# Mutating a nanobody against a Selenomonas ruminantium YD repeat protein

A tryptophan in a loop, flanked by charged and polar residues, marked the site modelled on a YD repeat-containing protein from Selenomonas ruminantium. The target sequence may represent a single domain, and the binder was a 121-residue nanobody. All structures and outcomes were computed predictions, with no experimental check.

Target sequence: MKEINPDGLITTHTYDEQNQCIHTQDNLGGEVCYNYTKEGWLKEKKTKQSEGKWQVEACEYDYQGRVLRKTVNGQETRYWYKDDSPVPCAMRTPCGDEFRYEYDETILS

Starting nanobody: EVQLVESGGGLVQPGGSLRLSCAASGSISSINYMAWYRQAPGKGRELVAGISSRGYTYYADSVKGRFTISRDNAKNTLYLQMNSLRPEDTAVYYCAFIEQTPFGEPPKVYWGQGTLVTVSS

Predicted structure:
């Protein structure tokens, strides 16, 4: 599927059988690739940086769809959750800095 | 911005049925997971049921076989069919939508204001 933007940018999108975009390419050399879990959650996104170089972003999920880890070119951010809360209670950056979240009682995080 | 509005709560006798709805307004371009939570008096909020963007479902053991989660993709609406209701199902029920965020940001969760379900004779 092609889009023609007002500035003459042509963007082509490719979709899987679940109608989720798996590839985007434009006439200026931009390119993005996407890949999904069976549940439909973004598993990997590759964004073209320059010829032969890609930014690779990956996500891992638990059975509830909560993000456990995000990775950028091997640099990991990790998340932890308390009980059934859908919001993280803690995070660790790739540099090893740890951050704790505090939420009101109705969220129980 | 996304706003969630729950409806369908009320008073029902044990063994009765209710159908909860949660309608989303605003832009919801990347919702990974939709879920119902509940909070009974004096207890923490717990996950009741969830459904993925591709229809994979999860149910807490306490509600399996009695509750059915579903979604209407065209209306961006989440439903919970609650059958064979018991007094222990009495709680405020909340819907939650988990949106995939841009890289480098934590996941974003949208909550409704809640709808009260009371199961009492």
């Amino acid at each position: 599927m092609k889009e023609i933007n007002p500035d003459g940018l042509i963007t082509t999108h490719t979709y899987d059988e679940q109608n989720q975009c798996i590839h985007t390419q434009d006439n200026l050399g931009g390119e993005v690739c996407y890949n999904y879990t069976k549940e439909g959650w973004l598993k990997e996104k590759k964004t073209k940086q320059s010829e032969g170089k890609w930014q690779v972003e990956a996500c891992e999920y638990d059975y509830q769809g909560r993000v456990l880890r995000k990775t950028v070119n091997g640099q990991e951010t990790r998340y932890w959750y308390k009980d059934d809360s859908p919001v993280p209670c803690a995070m660790r950056t790739p540099c090893g800095d740890e951050f704790r979240y505090e939420y009101d009682e109705t969220i129980l995080s | 911005e996304v706003q969630l509005v729950e409806s369908g709560g009320g008073l029902v006798q044990p063994g009765g049925s209710l159908r909860l709805s949660c309608a989303a307004s605003g832009s919801i371009s990347s919702i990974n997971y939709m879920a119902w939570y509940r909070q009974a008096p004096g207890k923490g909020r717990e996950l009741v049921a969830g459904i993925s963007s591709r229809g994979y479902t999860y149910y807490a053991d306490s509600v399996k076989g009695r509750f059915t989660i579903s979604r209407d993709n065209a209306k961006n609406t989440l439903y919970l069919q609650m059958n064979s209701l018991r007094p222990e199902d009495t709680a405020v029920y909340y819907c939650a939508f988990i949106e995939q965020t841009p890289f480098g940001e934590p996941p974003k969760v949208y909550w409704g204001q809640g709808t009260l379900v009371t199961v009492s004779s």

Numbering runs sequentially along each chain, without an antibody scheme. In the starting model, binder N32, Y33 and S52 lay against the tryptophan, target W41. CDR2 reached the loop around target E39, while the framework and CDR3 met target P86.

Each step mutated the nanobody and was compared with the parent sequence, the best design up to that point. Only improvements were carried forward.

## Step 1: Y58F and T101D

Together, Y58F and T101D were judged a probable gain in affinity and gave the new parent sequence. In CDR2, F58 kept the tyrosine's contact with target Y63 and added Q64. CDR3 position 101 made no steady contact before or after, but binder Q100 gained a hydrogen bond to the target G65 backbone and binder P102 met target L42. Neither mutation could be credited alone.

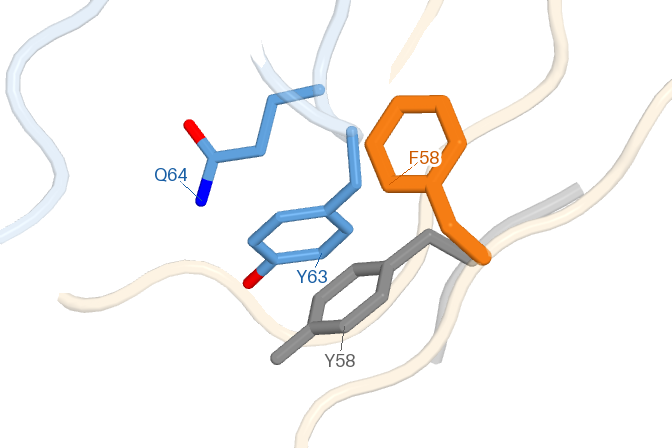
Y58F beside target Y63 and Q64, with the old side chain gray, the new one orange and target residues blue. These views use one predicted model apiece and draw its polar contacts as dashes; some don't hold up in repeat predictions, and the text doesn't count them.

## Step 2: D101N

D101N had no expected effect on affinity, and D101 was retained. Neither side chain touched the target steadily, suggesting that charge mattered little here.

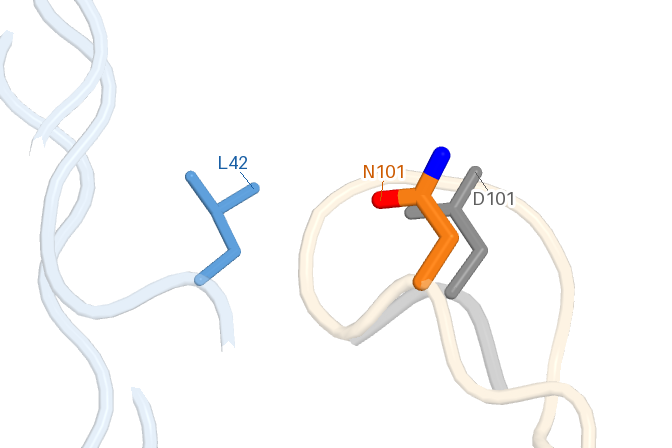
D101N near target L42.

## Step 3: F103Y

For F103Y, the predicted binding outlook was negative. In the parent's CDR3, F103 lay across target L42, K45, E57, A58 and C59, whereas tyrosine kept only K45. The added hydroxyl may have suited poorly a patch formed partly by nonpolar residues.

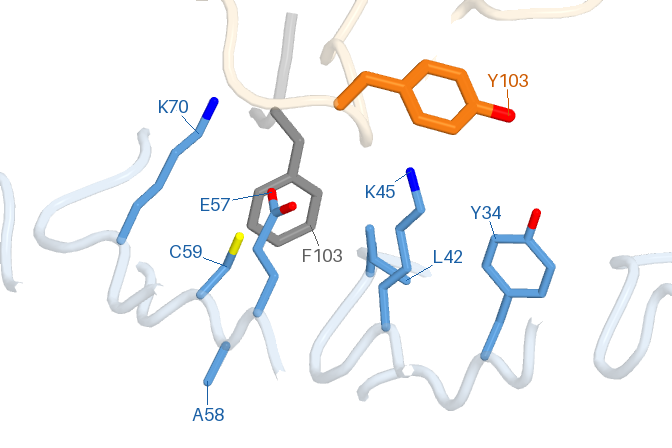
F103Y with target L42, K45, E57, A58 and C59.

## Step 4: S52P and F103Y

Following S52P and F103Y, the complex was predicted to be much less stable, and no reliable binding mode emerged. In CDR2, S52 had touched target E39 and W41 and hydrogen-bonded to the E39 backbone. Proline cannot donate a hydrogen bond, which may explain a loss larger than with F103Y alone.

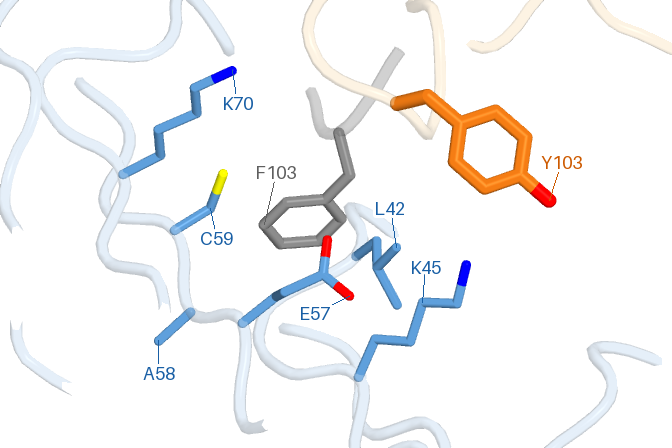
F103Y from this variant, overlaid on the parent pose near target L42, K45 and C59.

## Step 5: R54N and P107F

The computed verdict on R54N with P107F was a large loss in affinity, with the nanobody's placement uncertain. In CDR2, R54 had formed a salt bridge with target D16 and hydrogen bonds to Q20 and the T37 and E39 backbones. Short, neutral asparagine was unlikely to replace this network. CDR3 residue P107 had rested on target P88, so either mutation could have contributed.

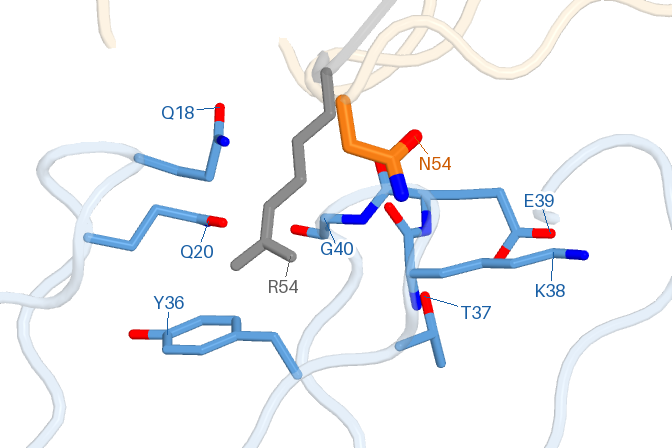
R54N overlaid on the parent pose near target Q18, Q20, T37 and E39.

## Step 6: F103V

The predicted effect of F103V on affinity was detrimental. Valine only grazed target E57 and K70, apparently too small to cover the phenylalanine's patch. Binder Q100 also lost its bond to target G65.

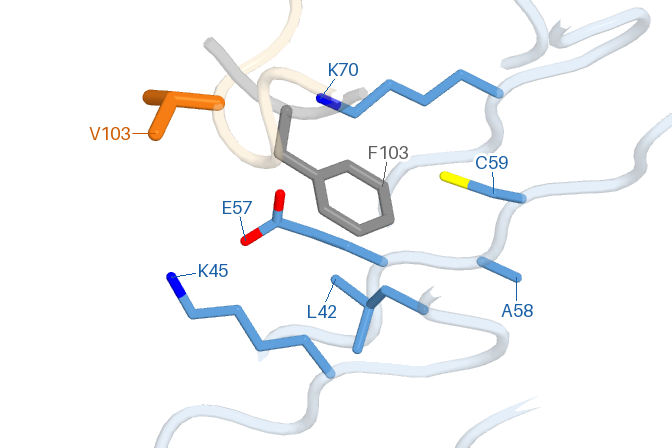
F103V with target L42, K45, E57, C59 and K70.

## Step 7: R54E and Q100D

The modelled binding outlook for R54E with Q100D was strongly negative, and no dependable pose was found. Glutamate would bring a negative charge toward target D16 and E39. In CDR3, Q100 had bonded to the target G65 backbone and touched V67, which the shorter aspartate might not reach. The two effects were not separated.

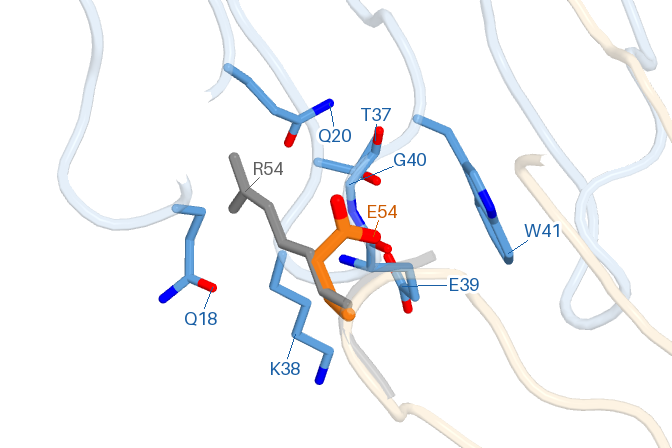
R54E overlaid on the parent pose near target Q18, Q20 and E39.

## Step 8: S52F and P107S

After S52F and P107S, the computed complex was far less stable and could not be modelled confidently. Phenylalanine removed the hydroxyl beside target E39, while serine replaced the ring that had met target P88. Either change might have unsettled the interface.

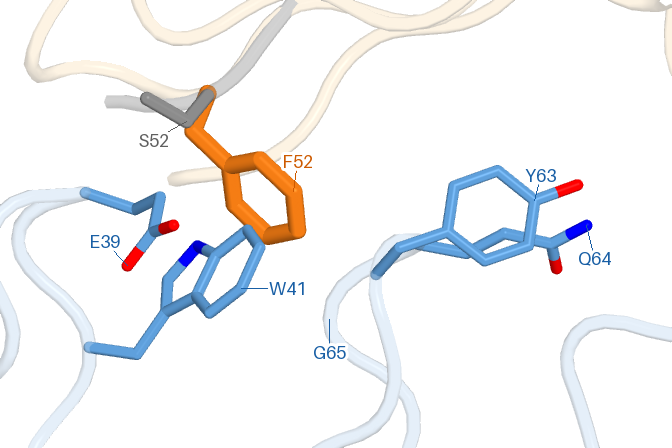
S52F overlaid on the parent pose near target E39, W41 and Q64.

## Step 9: F103I

F103I was assessed as a probable loss in affinity. Isoleucine made only marginal contact with target K45 and E57, and binder P102 left target C59. Alongside the valine and tyrosine results, this suggested a preference for a flat, wholly nonpolar ring.

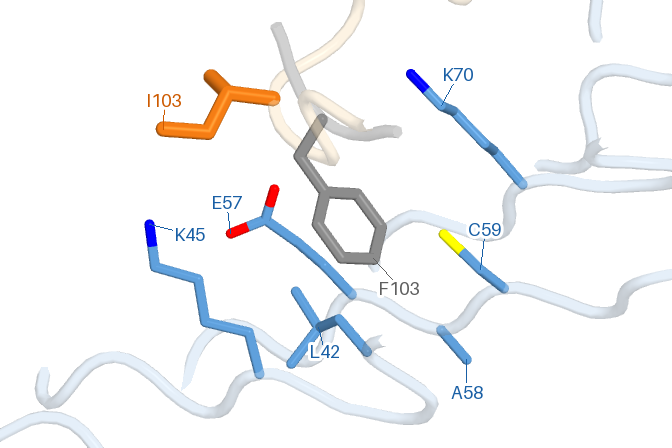
F103I with target L42, K45, E57 and C59.

## Step 10: R54K

R54K had a detrimental effect on predicted affinity. Lysine still lay against target Q18, E39 and G40 but lost the D16 salt bridge and the hydrogen bonds. Positive charge alone seemed insufficient without arginine's branched guanidinium group, which can donate in several directions.

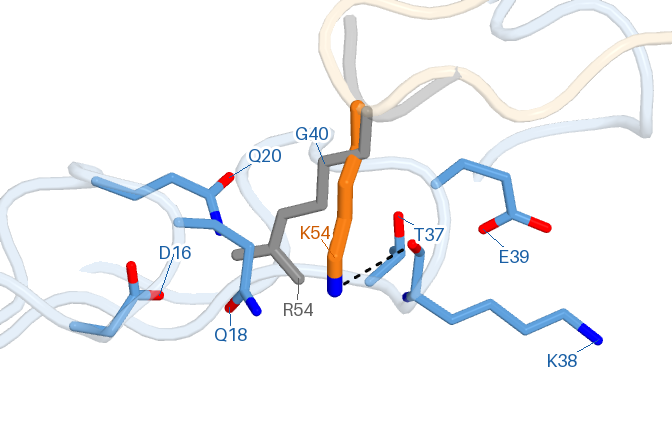
R54K with target D16, Q18, Q20, E39 and G40.

## Step 11: S52N and P102V

With S52N and P102V, the computed outlook for binding was unfavorable. N52 kept the bond to the target E39 backbone but no longer packed against E39 or W41, and binder N32 also left W41. In CDR3, V102 retained target C59 but lost L42 and a backbone hydrogen bond to K70. Either mutation could have been responsible.

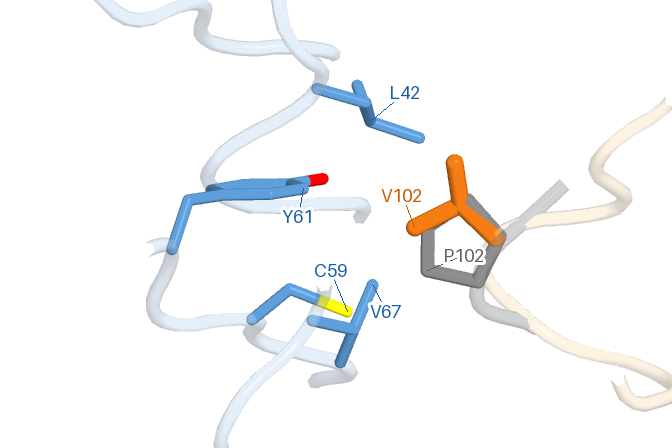
P102V with target L42, C59, Y61 and V67.

## Step 12: P107D

Following P107D, the complex was predicted to be far less stable, with no credible pose. Proline had stacked against target P88. Aspartate presumably suited the nonpolar P86–P88 stretch poorly, and it may also have loosened CDR3.

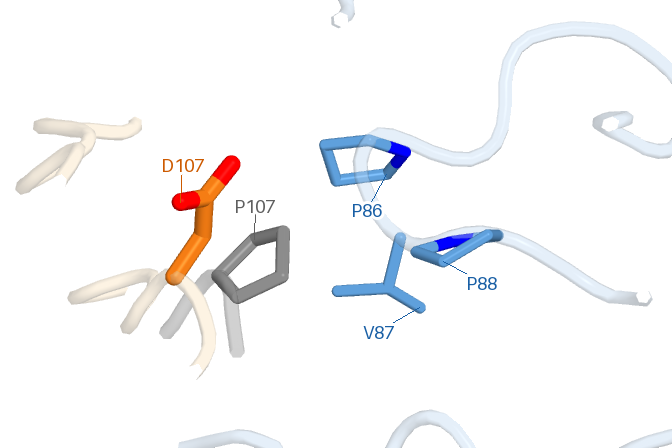
P107D beside target P86, V87 and P88.

## Step 13: Y33R

Y33R was judged a probable large gain in affinity and became the parent sequence. In CDR1, tyrosine had simply rested on target G65. Arginine kept that contact and hydrogen-bonded to the Q64 and G65 backbones, suggesting that its long side chain reached available carbonyls. Binder F58 gained target W41, and framework L47 gained target Y63, although binder Y37 lost its bond to target D84.

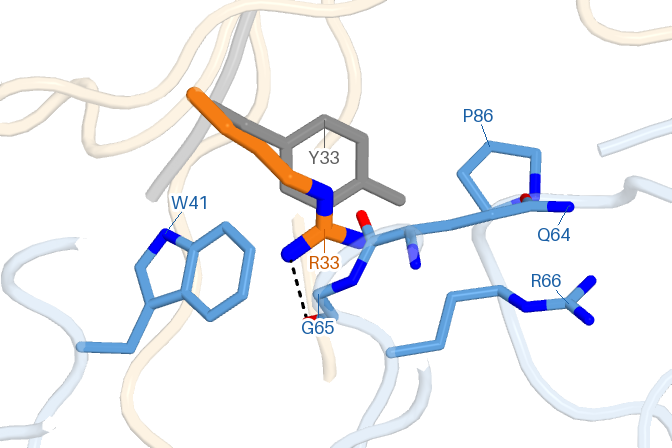
Y33R with target W41, Q64, G65 and R66.

## Step 14: R33D and Y56E

The expected effect of R33D with Y56E on affinity was severely detrimental, and the binding mode was unresolved. Aspartate could not donate arginine's hydrogen bonds. In CDR2, Y56 had lain against target K38 and E39, where glutamate risked repulsion from E39. Their separate contributions remained unknown.

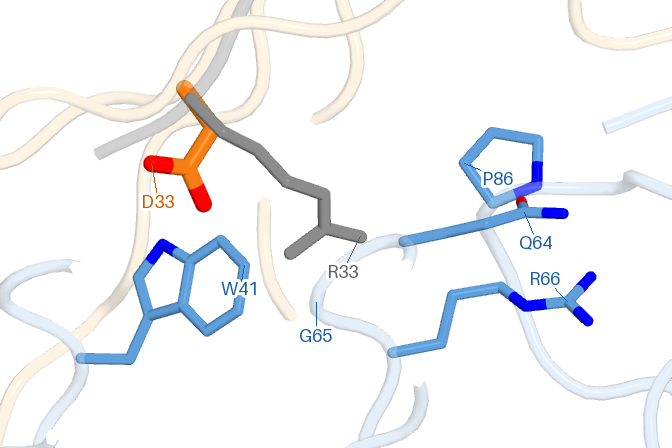
R33D overlaid on the parent pose near target W41, Q64 and G65.

## Step 15: R33S and P107A

The predicted binding outlook for R33S with P107A was negative. Serine hydrogen-bonded to target W41 instead of the Q64 and G65 backbones, probably being too short to reach them. Alanine lost target P88 and only brushed V87, so both positions gave up their earlier contacts.

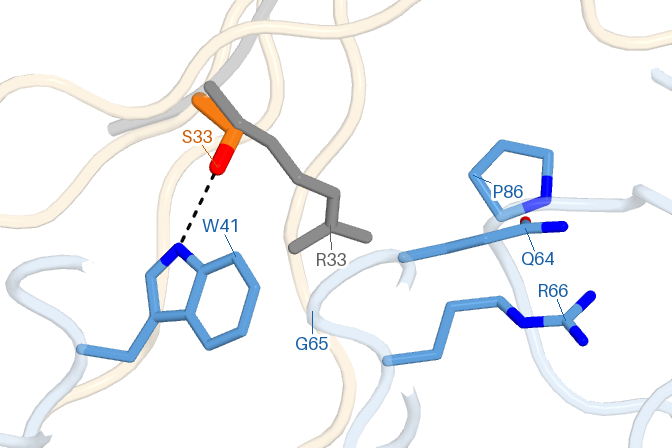
R33S with target W41, Q64 and G65.

## Step 16: R33F and F58Y

After R33F and F58Y, the modelled complex was much less stable. F33 touched target W41 and Q64 but lacked arginine's hydrogen bonds. Where F58 had met target W41, Y63 and Q64, tyrosine merely skimmed Q64. Both changes plausibly contributed.

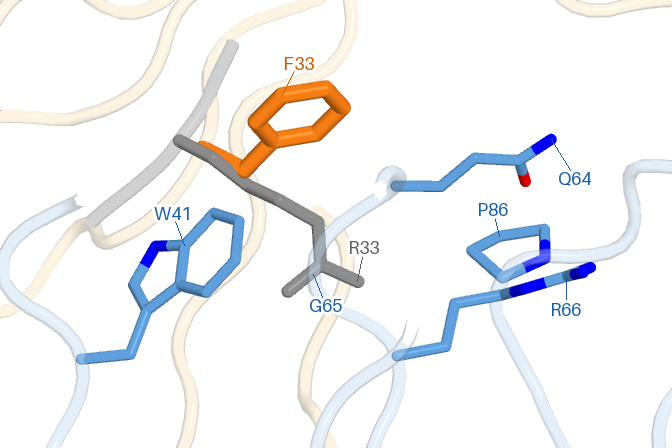
R33F with target W41, Q64 and G65.

## Step 17: S52Y

The calculations pointed to a loss in affinity for S52Y. Tyrosine left target E39, packed against W41, Q64 and G65, and bonded to the Q64 and G65 backbones. Meanwhile, binder R33 lost its packing on target G65, and binder R54 lost its salt bridge to target D16. The bulky ring appeared to make contacts at its neighbors' expense.

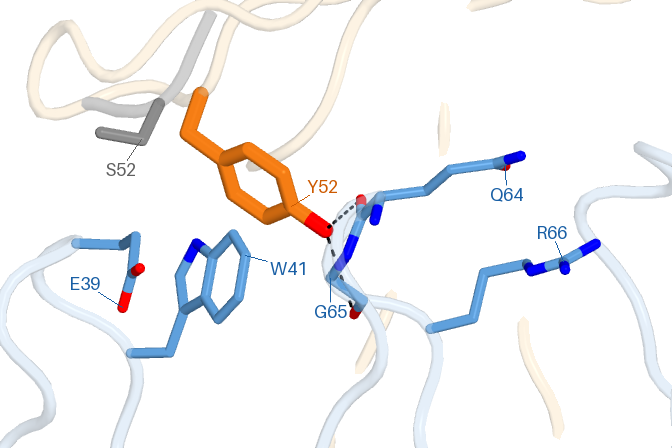
S52Y with target E39, W41, Q64 and G65.

## Step 18: R33Y and F58T

R33Y with F58T had a strongly detrimental effect on computed affinity. Tyrosine touched target W41 and Q64 without the backbone hydrogen bonds, while the smaller T58 kept only target Y63. Reversing step 13 could itself explain a large loss, leaving the cost of F58T unclear.

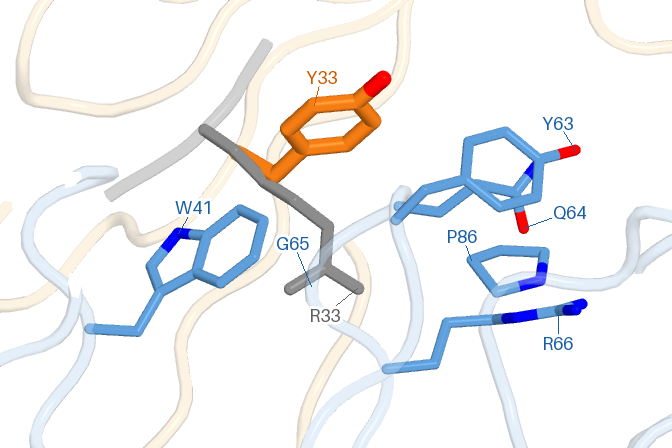
R33Y with target W41, Y63, Q64 and G65.

## Step 19: Y59F and P107R

For Y59F with P107R, the modelled binding outlook was negative. CDR2 position 59 only grazed target Y63 with either ring. Arginine lost proline's contact with target P88 and found no steady partner, while binder Q100 lost its bond to target G65 and binder P102 left target L42 and C59. P107R seemed the likelier cause, though it was not tested alone.

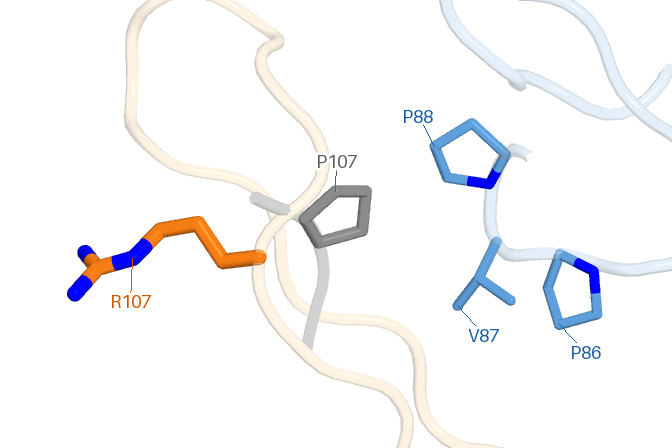
P107R beside target P86, V87 and P88.

## Final design and target preferences

The best design came from step 13 and carried Y33R, Y58F and T101D. It was predicted to bind far better than the starting nanobody, with moderate confidence in the interface.

Final nanobody: EVQLVESGGGLVQPGGSLRLSCAASGSISSINRMAWYRQAPGKGRELVAGISSRGYTFYADSVKGRFTISRDNAKNTLYLQMNSLRPEDTAVYYCAFIEQDPFGEPPKVYWGQGTLVTVSS

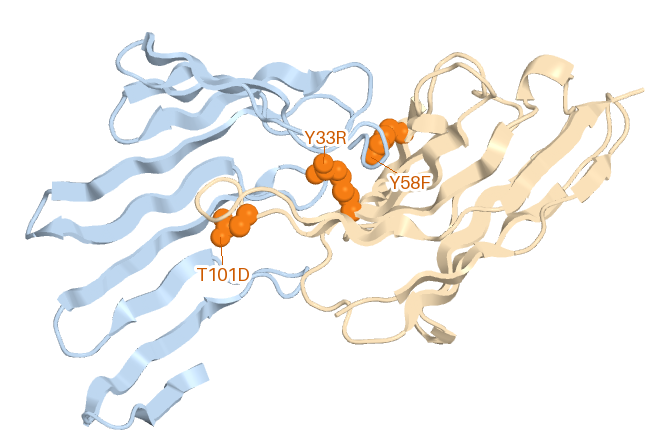
The final complex, with the target pale blue, the binder pale orange and side chains changed from the start as orange spheres.

The predictions favored arginine at binder position 33, bonding to the target Q64 and G65 backbones, and at 54, pairing with target D16 and bonding around Q20 and T37. They favored phenylalanine at binder 103, across the target patch around L42 and C59, and proline at 107, against target P88. Small, polar serine was preferred at binder 52, beside target E39 and W41.

Support for binder F58, Y56, Q100 and P102 was weaker because it came from paired mutations. Position 101 accepted aspartate or asparagine. The framework also contributed, with binder Y37, L47 and W111 meeting target D84 or P86, but it was never varied.

The predictions argued against bulk at binder 52, lysine at 54, branched aliphatic side chains or tyrosine at 103, and aspartate at 107. Acidic residues at 33, 54, 56 and 100 also appeared best avoided, although each was tested only with a second mutation.